Designing a minibinder against a Corynebacterium septum formation initiator family protein

The starting design is a helical minibinder of 64 residues that sits against a surface made mostly of loops on its target, a septum formation initiator family protein from Corynebacterium. All structures and binding outcomes here come from computation, and none has been measured.

Target: MHTPPTDEQLAIVAEQLGRTPRGVLAIAYTTPDNQPAVVKTAPKLGDGTPFPTLYYLTDPRLTAEASRLEVAQVMKWMEARLNADSDEGEDLRADYLAAHEHFLAERNAIEDLGTDFSGGGMPERVKCLHVLIAYALAEGPDRVRFGTEAVALAAEHGDLRGTAIPADWPTLDDLGITLAEAGEGLA

Starting design: MYKDLTKEEQKLFKEFVKNQGAGHYMDKIIDFLEENGLKSPKTVAKFIKLYEYYLKYDDDEVFN

Backbone model:
């Protein structure tokens, strides 16, 4: 459930980001240890500036792990699977396209920007795990497979299960992946 | 699209992509343009659109 932010939550988000947050419409995910961690943002700011992010990751534990996974080349591994000539590759492409279209629909329901760009590289590239993690945490583990995988990798590698990440999030075993195959030095 | 930027904007866009990971890039673009005296809704929109194409294509053909 996405809820309007309280003043206290906005103050926490400002401290998490080190700046006044832009365009916050709702808290889209609160951690098990009661920190706001994903905010839903307005597609256009009050002065007309476009801000098409939609879901924005704020918890520093999650942003640090997203960056570590990116440095470990997890996105390259995901893109290779996305492009594979295999049943898995076909399923990933279908999932990623559906996630892209749903993202556009959600953002357009707030305000139509007239752009086909969603986020994170969807539907053809994997370019930002921060966006994909935020999207998966905001909407649940069935929305965007690569986001679900990135959250599970962060839970295992970053030891974040039950703190920043829901205790009942799919495990790497549930998803059929491992730290070792996903990124350099993660195991 | 890159060629539609002014020479100053072109230089700044190259500087921006050279030194940034993609995380929080919309805040980073707005802050960067403000720090360089170029922030406006129009300039921000141009940088966001071009950065999104840069993420999609990865190569120097974005720049020509």
């Amino acid at each position: 459930m996405h809820t309007p932010p309280t003043d206290e939550q906005l103050a926490i988000v400002a401290e998490q980001l080190g700046r006044t947050p832009r365009g916050v419409l709702a808290i889209a995910y609160t951690t098990p240890d009661n920190q706001p961690a994903v905010v839903k943002t307005a597609p256009k700011l009050g002065d007309g500036t476009p801000f098409p992010t939609l879901y924005y990751l704020t918890d520093p534990r999650l942003t640090a792990e997203a960056s570590r996974l990116e440095v470990a080349q997890v996105m390259k591994w995901m893109e290779a699977r996305l492009n594979a000539d295999s049943d898995e590759g076909e399923d990933l492409r279908a999932d990623y396209l559906a996630a892209h279209e749903h993202f556009l629909a959600e953002r357009n329901a707030i305000e139509d920007l007239g752009t086909d760009f969603s986020g994170g590289g969807m539907p053809e590239r994997v370019k930002c795990l921060h966006v994909l993690i935020a999207y998966a945490l905001a909407e649940g583990p069935d929305r965007v497979r690569f986001g679900t995988e990135a959250v599970a990798l962060a839970a295992e590698h970053g030891d974040l299960r039950g703190t920043a990440i829901p205790a009942d999030w799919p495990t790497l075993d549930d998803l059929g992946i491992t730290l070792a195959e996903a990124g350099e030095g993660l195991a | 699209m890159y060629k539609d930027l002014t020479k100053e904007e072109q230089k700044l866009f190259k500087e921006f992509v050279k030194n940034q990971g993609a995380g929080h890039y919309m805040d980073k673009i707005i802050d960067f343009l403000e720090e360089n005296g170029l922030k406006s809704p129009k300039t921000v929109a141009k940088f966001i659109k071009l950065y999104e194409y840069y993420l999609k294509y990865d190569d120097d053909e974005v720049f020509n």

In the binder's second helix, D27 and D31 form salt bridges with target R19 and R22, while M26 and I30 lie against target F51. The third helix runs along target residues 48 to 52 and reaches F117, R125 and K127. From the binder's loops, A22 meets target C128, H24 meets target Y56 and L57, and K39 pairs with target D47. Each round mutates the reference, meaning the best design so far, and is compared with it.

Q: Round 1 changes V to T at position 44 and D to E at position 58. What happens?

A: Predicted affinity holds about level, and the reference stays. Binder V44 touches target T49 and P50, whereas the more polar threonine keeps only T49. The longer E58 reaches a new salt bridge with target R125. The effects may cancel, or both may be small.

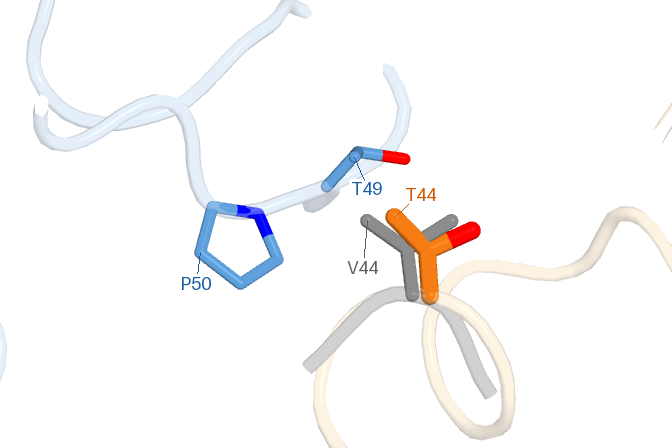
V to T at position 44 beside target T49 and P50, with the old side chain gray, the new one orange and target residues blue. Throughout, dashed lines are the polar contacts of just the one model drawn; the discussion ignores those that don't recur across predictions.

Q: How does round 2 fare, with I to F at position 30 and L to E at position 55?

A: It yields a poorer predicted binder. F30 keeps isoleucine's contacts with target R22, T49 and F51 and adds L45, while binder E55 keeps target K127 and adds F117. These gains do not explain the decline, and neither mutation can be singled out.

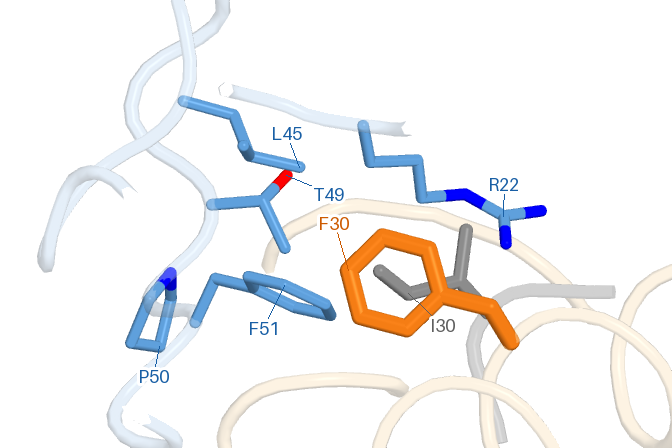
I to F at position 30, among target R22, L45, T49, P50 and F51.

Q: Round 3 changes K to Y at position 39, in the loop before the third helix. What follows?

A: Predicted affinity rises, and Y39 enters the reference. The lysine's salt bridge with target D47 gives way to hydrogen bonds with D47 and T49, and binder P41 shifts from target G48 to D47. The stiffer tyrosine may hold this target loop better than a flexible lysine does.

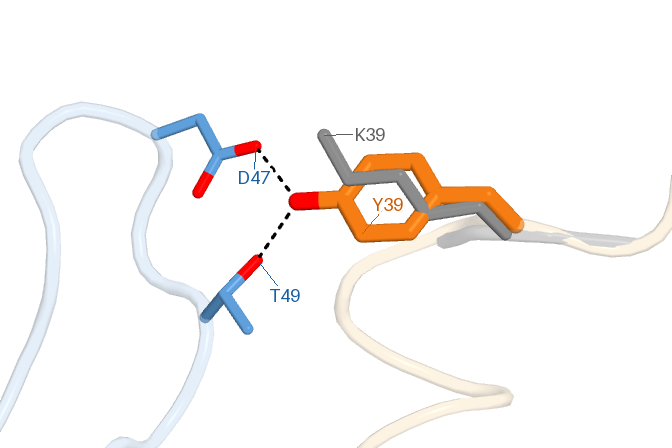
K to Y at position 39, with target D47 and T49.

Q: What comes of round 4, A to W at position 22 with D to E at position 31?

A: The calculation disfavors the pair. Alanine rests against target C128, but tryptophan only grazes K127 and C128, suggesting that the ring finds no pocket. Binder E31 preserves the salt bridges to target R19 and R22. Elsewhere, binder K56 loses its bridge to target E124 as binder D58 gains one to target R125.

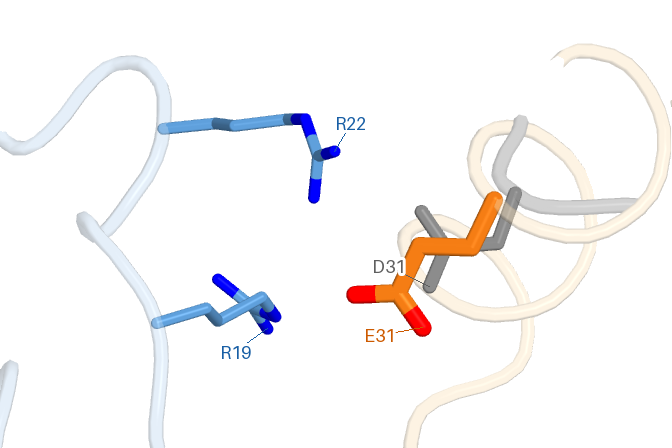
D to E at position 31, with target R19 and R22.

Q: Round 5 changes G to A at position 23, in a loop. How does it compare?

A: It is inferior by the score and is set aside. Glycine only brushes target C128 and H130, while alanine settles against H130, but binder K56 loses its salt bridge with target E124. That loss, or reduced backbone freedom, may outweigh the added contact.

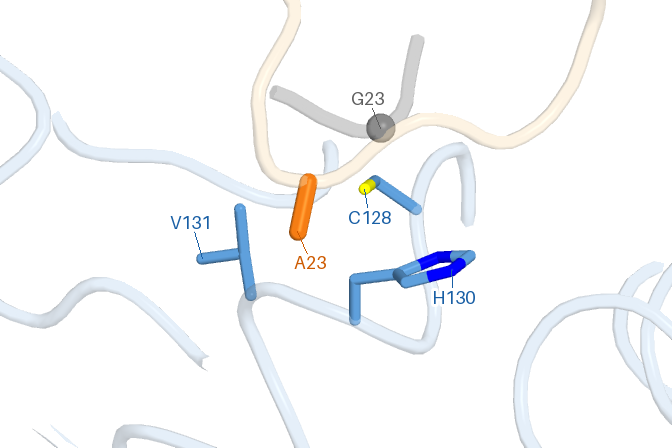
G to A at position 23, near target C128, H130 and V131.

Q: Round 6 combines G to A at position 23 with M to S at position 26. What is the result?

A: This is a better predicted binder, and both mutations join Y39 in the reference. A23 again meets target H130. Serine keeps methionine's contact with target F51 but gives up P52, while binder D27 and I30 regain target F51 and T49, respectively. Comparison with round 5 credits the serine, at least alongside A23. A smaller side chain may let the second helix seat more closely.

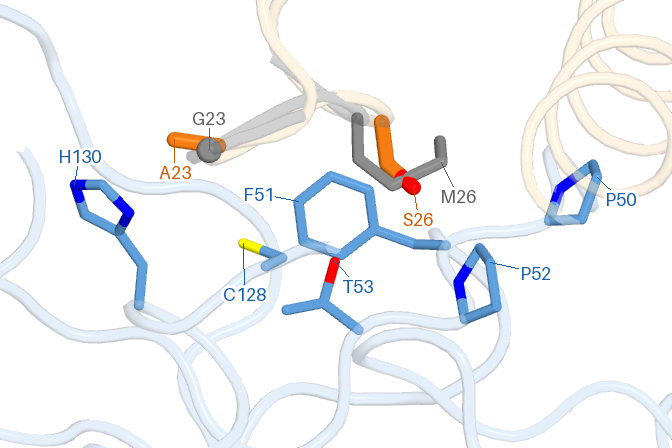
M to S at position 26 and G to A at position 23, with target P50, F51, P52, T53, C128 and H130.

Q: What does round 7 do, changing Y to N at position 25 and Y to S at position 39?

A: Predicted affinity falls sharply. Binder Y25 only skims target P52, whereas asparagine lies against T53 and Y56. However, binder A22 loses target C128, and binder H24 loses target Y56 and L57. The short S39 also forfeits the hydrogen bonds to target D47 and T49. Disruption at either loop could account for the fall.

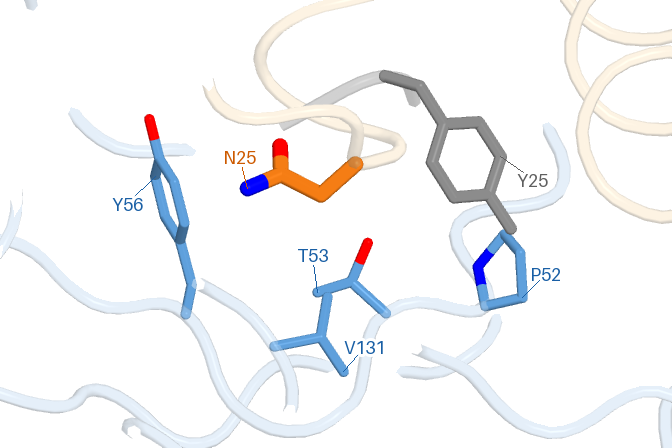
Y to N at position 25, near target P52, T53, Y56 and V131.

Q: Round 8 changes I to E at position 30 and D to K at position 58. How does it fare?

A: It is strongly disfavored by the calculation. E30 forms a salt bridge with target R22 but abandons isoleucine's packing against R22, T49 and F51, and binder D31 and E34 lose their own bridges to that arginine. In the current reference, binder D58 pairs with target R125 and K127. Lysine holds neither, plausibly because like charges repel.

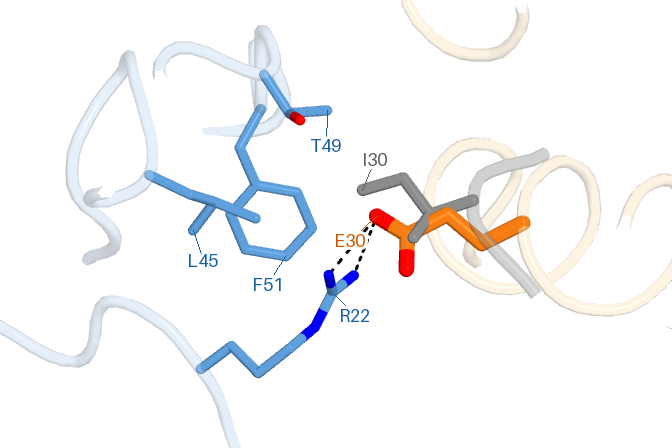
I to E at position 30, among target R22, L45, T49 and F51.

Q: In round 9, the third helix takes I to K at position 48 and E to F at position 52. What happens?

A: The result is a far poorer predicted binder. In the reference, I48 covers target P50 and P52, and binder E52 lies against target F117. The mutant cannot be placed reliably on the target, so its contacts are unknown. A charge against the nonpolar prolines is one possible cause, though the phenylalanine may also contribute.

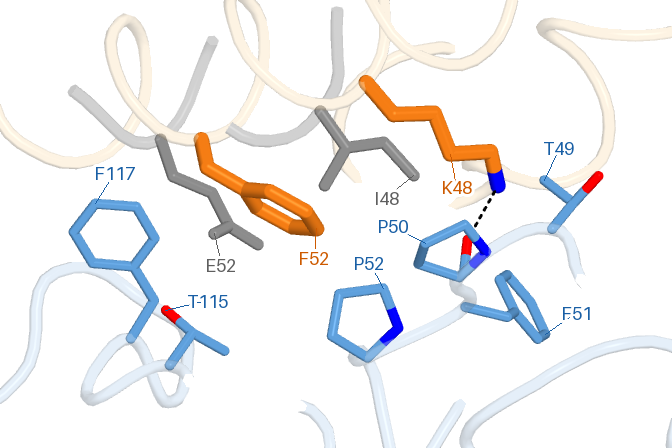
I to K at position 48 and E to F at position 52, with target T49 through P52, T115 and F117.

Q: What is the effect of round 10, Y to F at position 53?

A: Predicted affinity is essentially unchanged, so tyrosine stays. Neither ring makes lasting contact with the target, which suggests that the hydroxyl matters little to the interface.

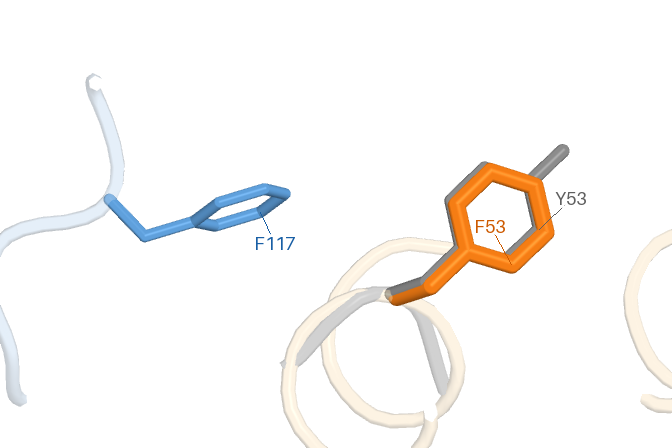
Y to F at position 53, with target F117.

Q: Round 11 changes Q to R at position 10, in the first helix. What follows?

A: The calculation has no clear preference, and the reference stands. Both side chains lie away from the target, leaving the added charge without a partner there.

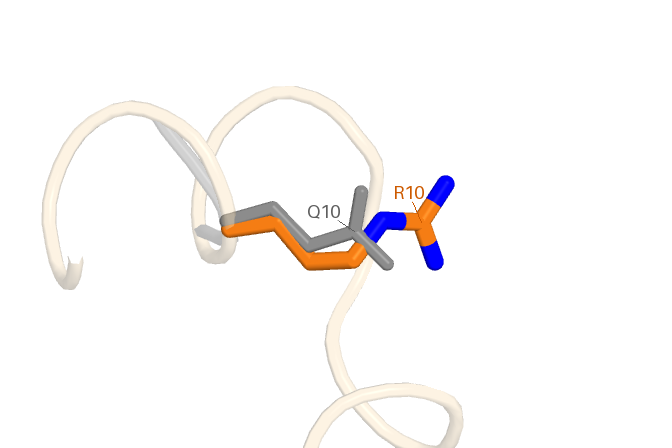
Q to R at position 10, with no target residue near enough to draw.

Q: How does round 12 turn out, with A to D at position 23 and D to T at position 58?

A: Predicted affinity decreases. D23 touches target H130 as alanine does, but binder T58 loses the salt bridges with target R125 and K127. The missing charge pairing is the more visible explanation, although a cost from D23 cannot be excluded.

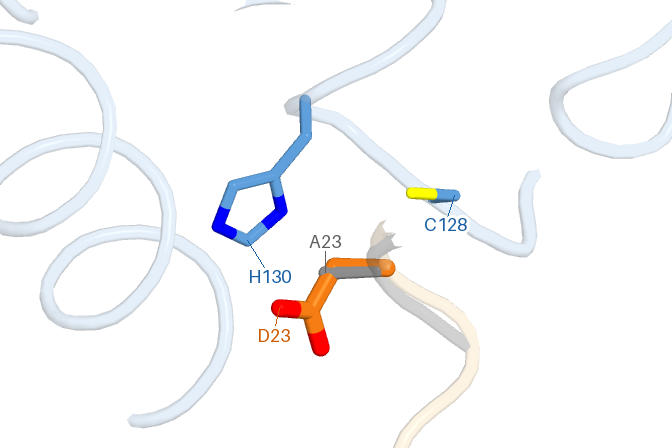
A to D at position 23, beside target C128 and H130.

Q: Round 13 changes A to S at position 22 and S to E at position 26. What is the outcome?

A: The variant is inferior by the score. S22 trades contact with target C128 for a hydrogen bond to the K127 backbone. Binder E26 extends beyond target F51 to P52 and T53, hydrogen bonding with the latter. Meanwhile, binder E34 loses target R22, and binder L55 loses target K127. The new hydrogen bonds may not repay these losses and the cost of stripping water from polar groups.

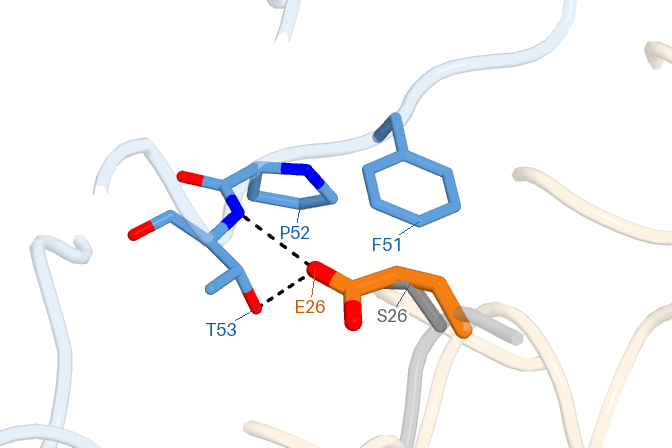
S to E at position 26, with target F51, P52 and T53.

Q: What results from round 14, L to D at position 55 with V to I at position 62?

A: Predicted affinity falls. D55 retains leucine's contact with target K127, adds a backbone hydrogen bond to it and touches F117. Binder position 62 has no stable target contact before or after. The contacts leave this result unexplained, though round 2 also declines with an acid at position 55.

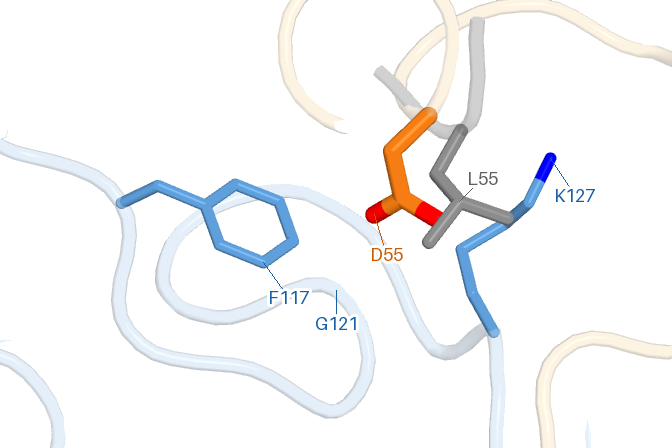
L to D at position 55, near target F117, G121 and K127.

Q: Round 15 changes L to I at position 12 and A to H at position 23. How does it compare?

A: It is about equal by the score, and neither mutation is kept. Position 12 stays off the interface, and histidine meets target H130 as alanine does, so position 23 appears to have room for a ring.

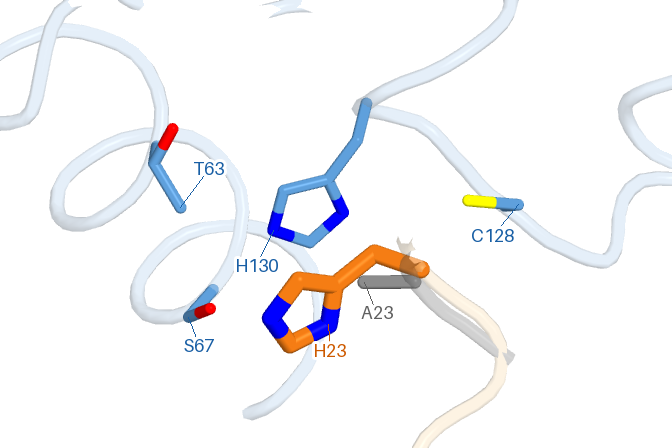
A to H at position 23, among target T63, S67, C128 and H130.

Q: What happens in round 16, with Y to N at position 57?

A: Predicted affinity hardly moves, and the reference is retained. Tyrosine has no persistent target contact, and asparagine only grazes target R125, apparently too lightly to matter.

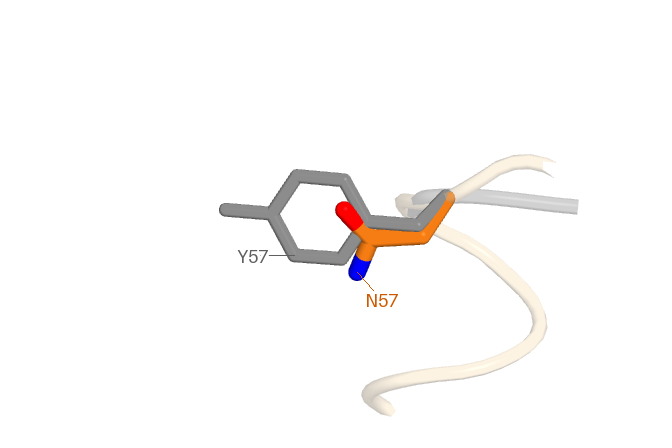
Y to N at position 57, with no target residue close enough to show.

The best design is the round 6 reference, a far better predicted binder than the start. It carries G to A at position 23, M to S at position 26 and K to Y at position 39.

Final design: MYKDLTKEEQKLFKEFVKNQGAAHYSDKIIDFLEENGLYSPKTVAKFIKLYEYYLKYDDDEVFN

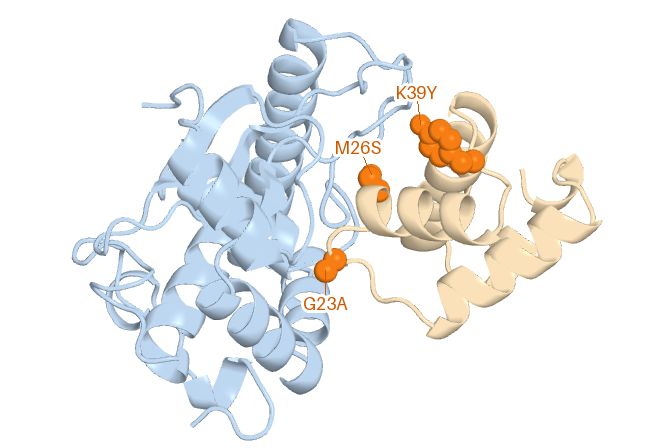
The final complex, with the target pale blue, the binder pale orange and side chains that differ from the start as orange spheres.

The predictions favor a binder with a nonpolar center flanked by acids. Binder I30, P41, V44, A45 and I48 cover the target loop from D47 to P52. Acids at binder positions 27, 31 and 34 meet the target's R19 and R22 patch, and another at position 58 meets target R125 and K127. Tyrosine is preferred at position 39, where it hydrogen bonds to target D47 and T49, as is a small serine at position 26 alongside A23. Binder A22, A23 and H24 hold target C128, H130 and Y56, respectively, while binder E52 and L55 rest against target F117 and K127.

The calculation disfavors designs with charges at binder positions 30 or 48, a ring at 30 or 52, an acid at 23, 26 or 55, tryptophan or serine at 22, or the loss of Y39 or the acid at 58. These warnings all come from paired mutations, so each is tentative. Extra contacts alone do not reliably raise predicted affinity, and the single mutations away from the interface leave it about where it is.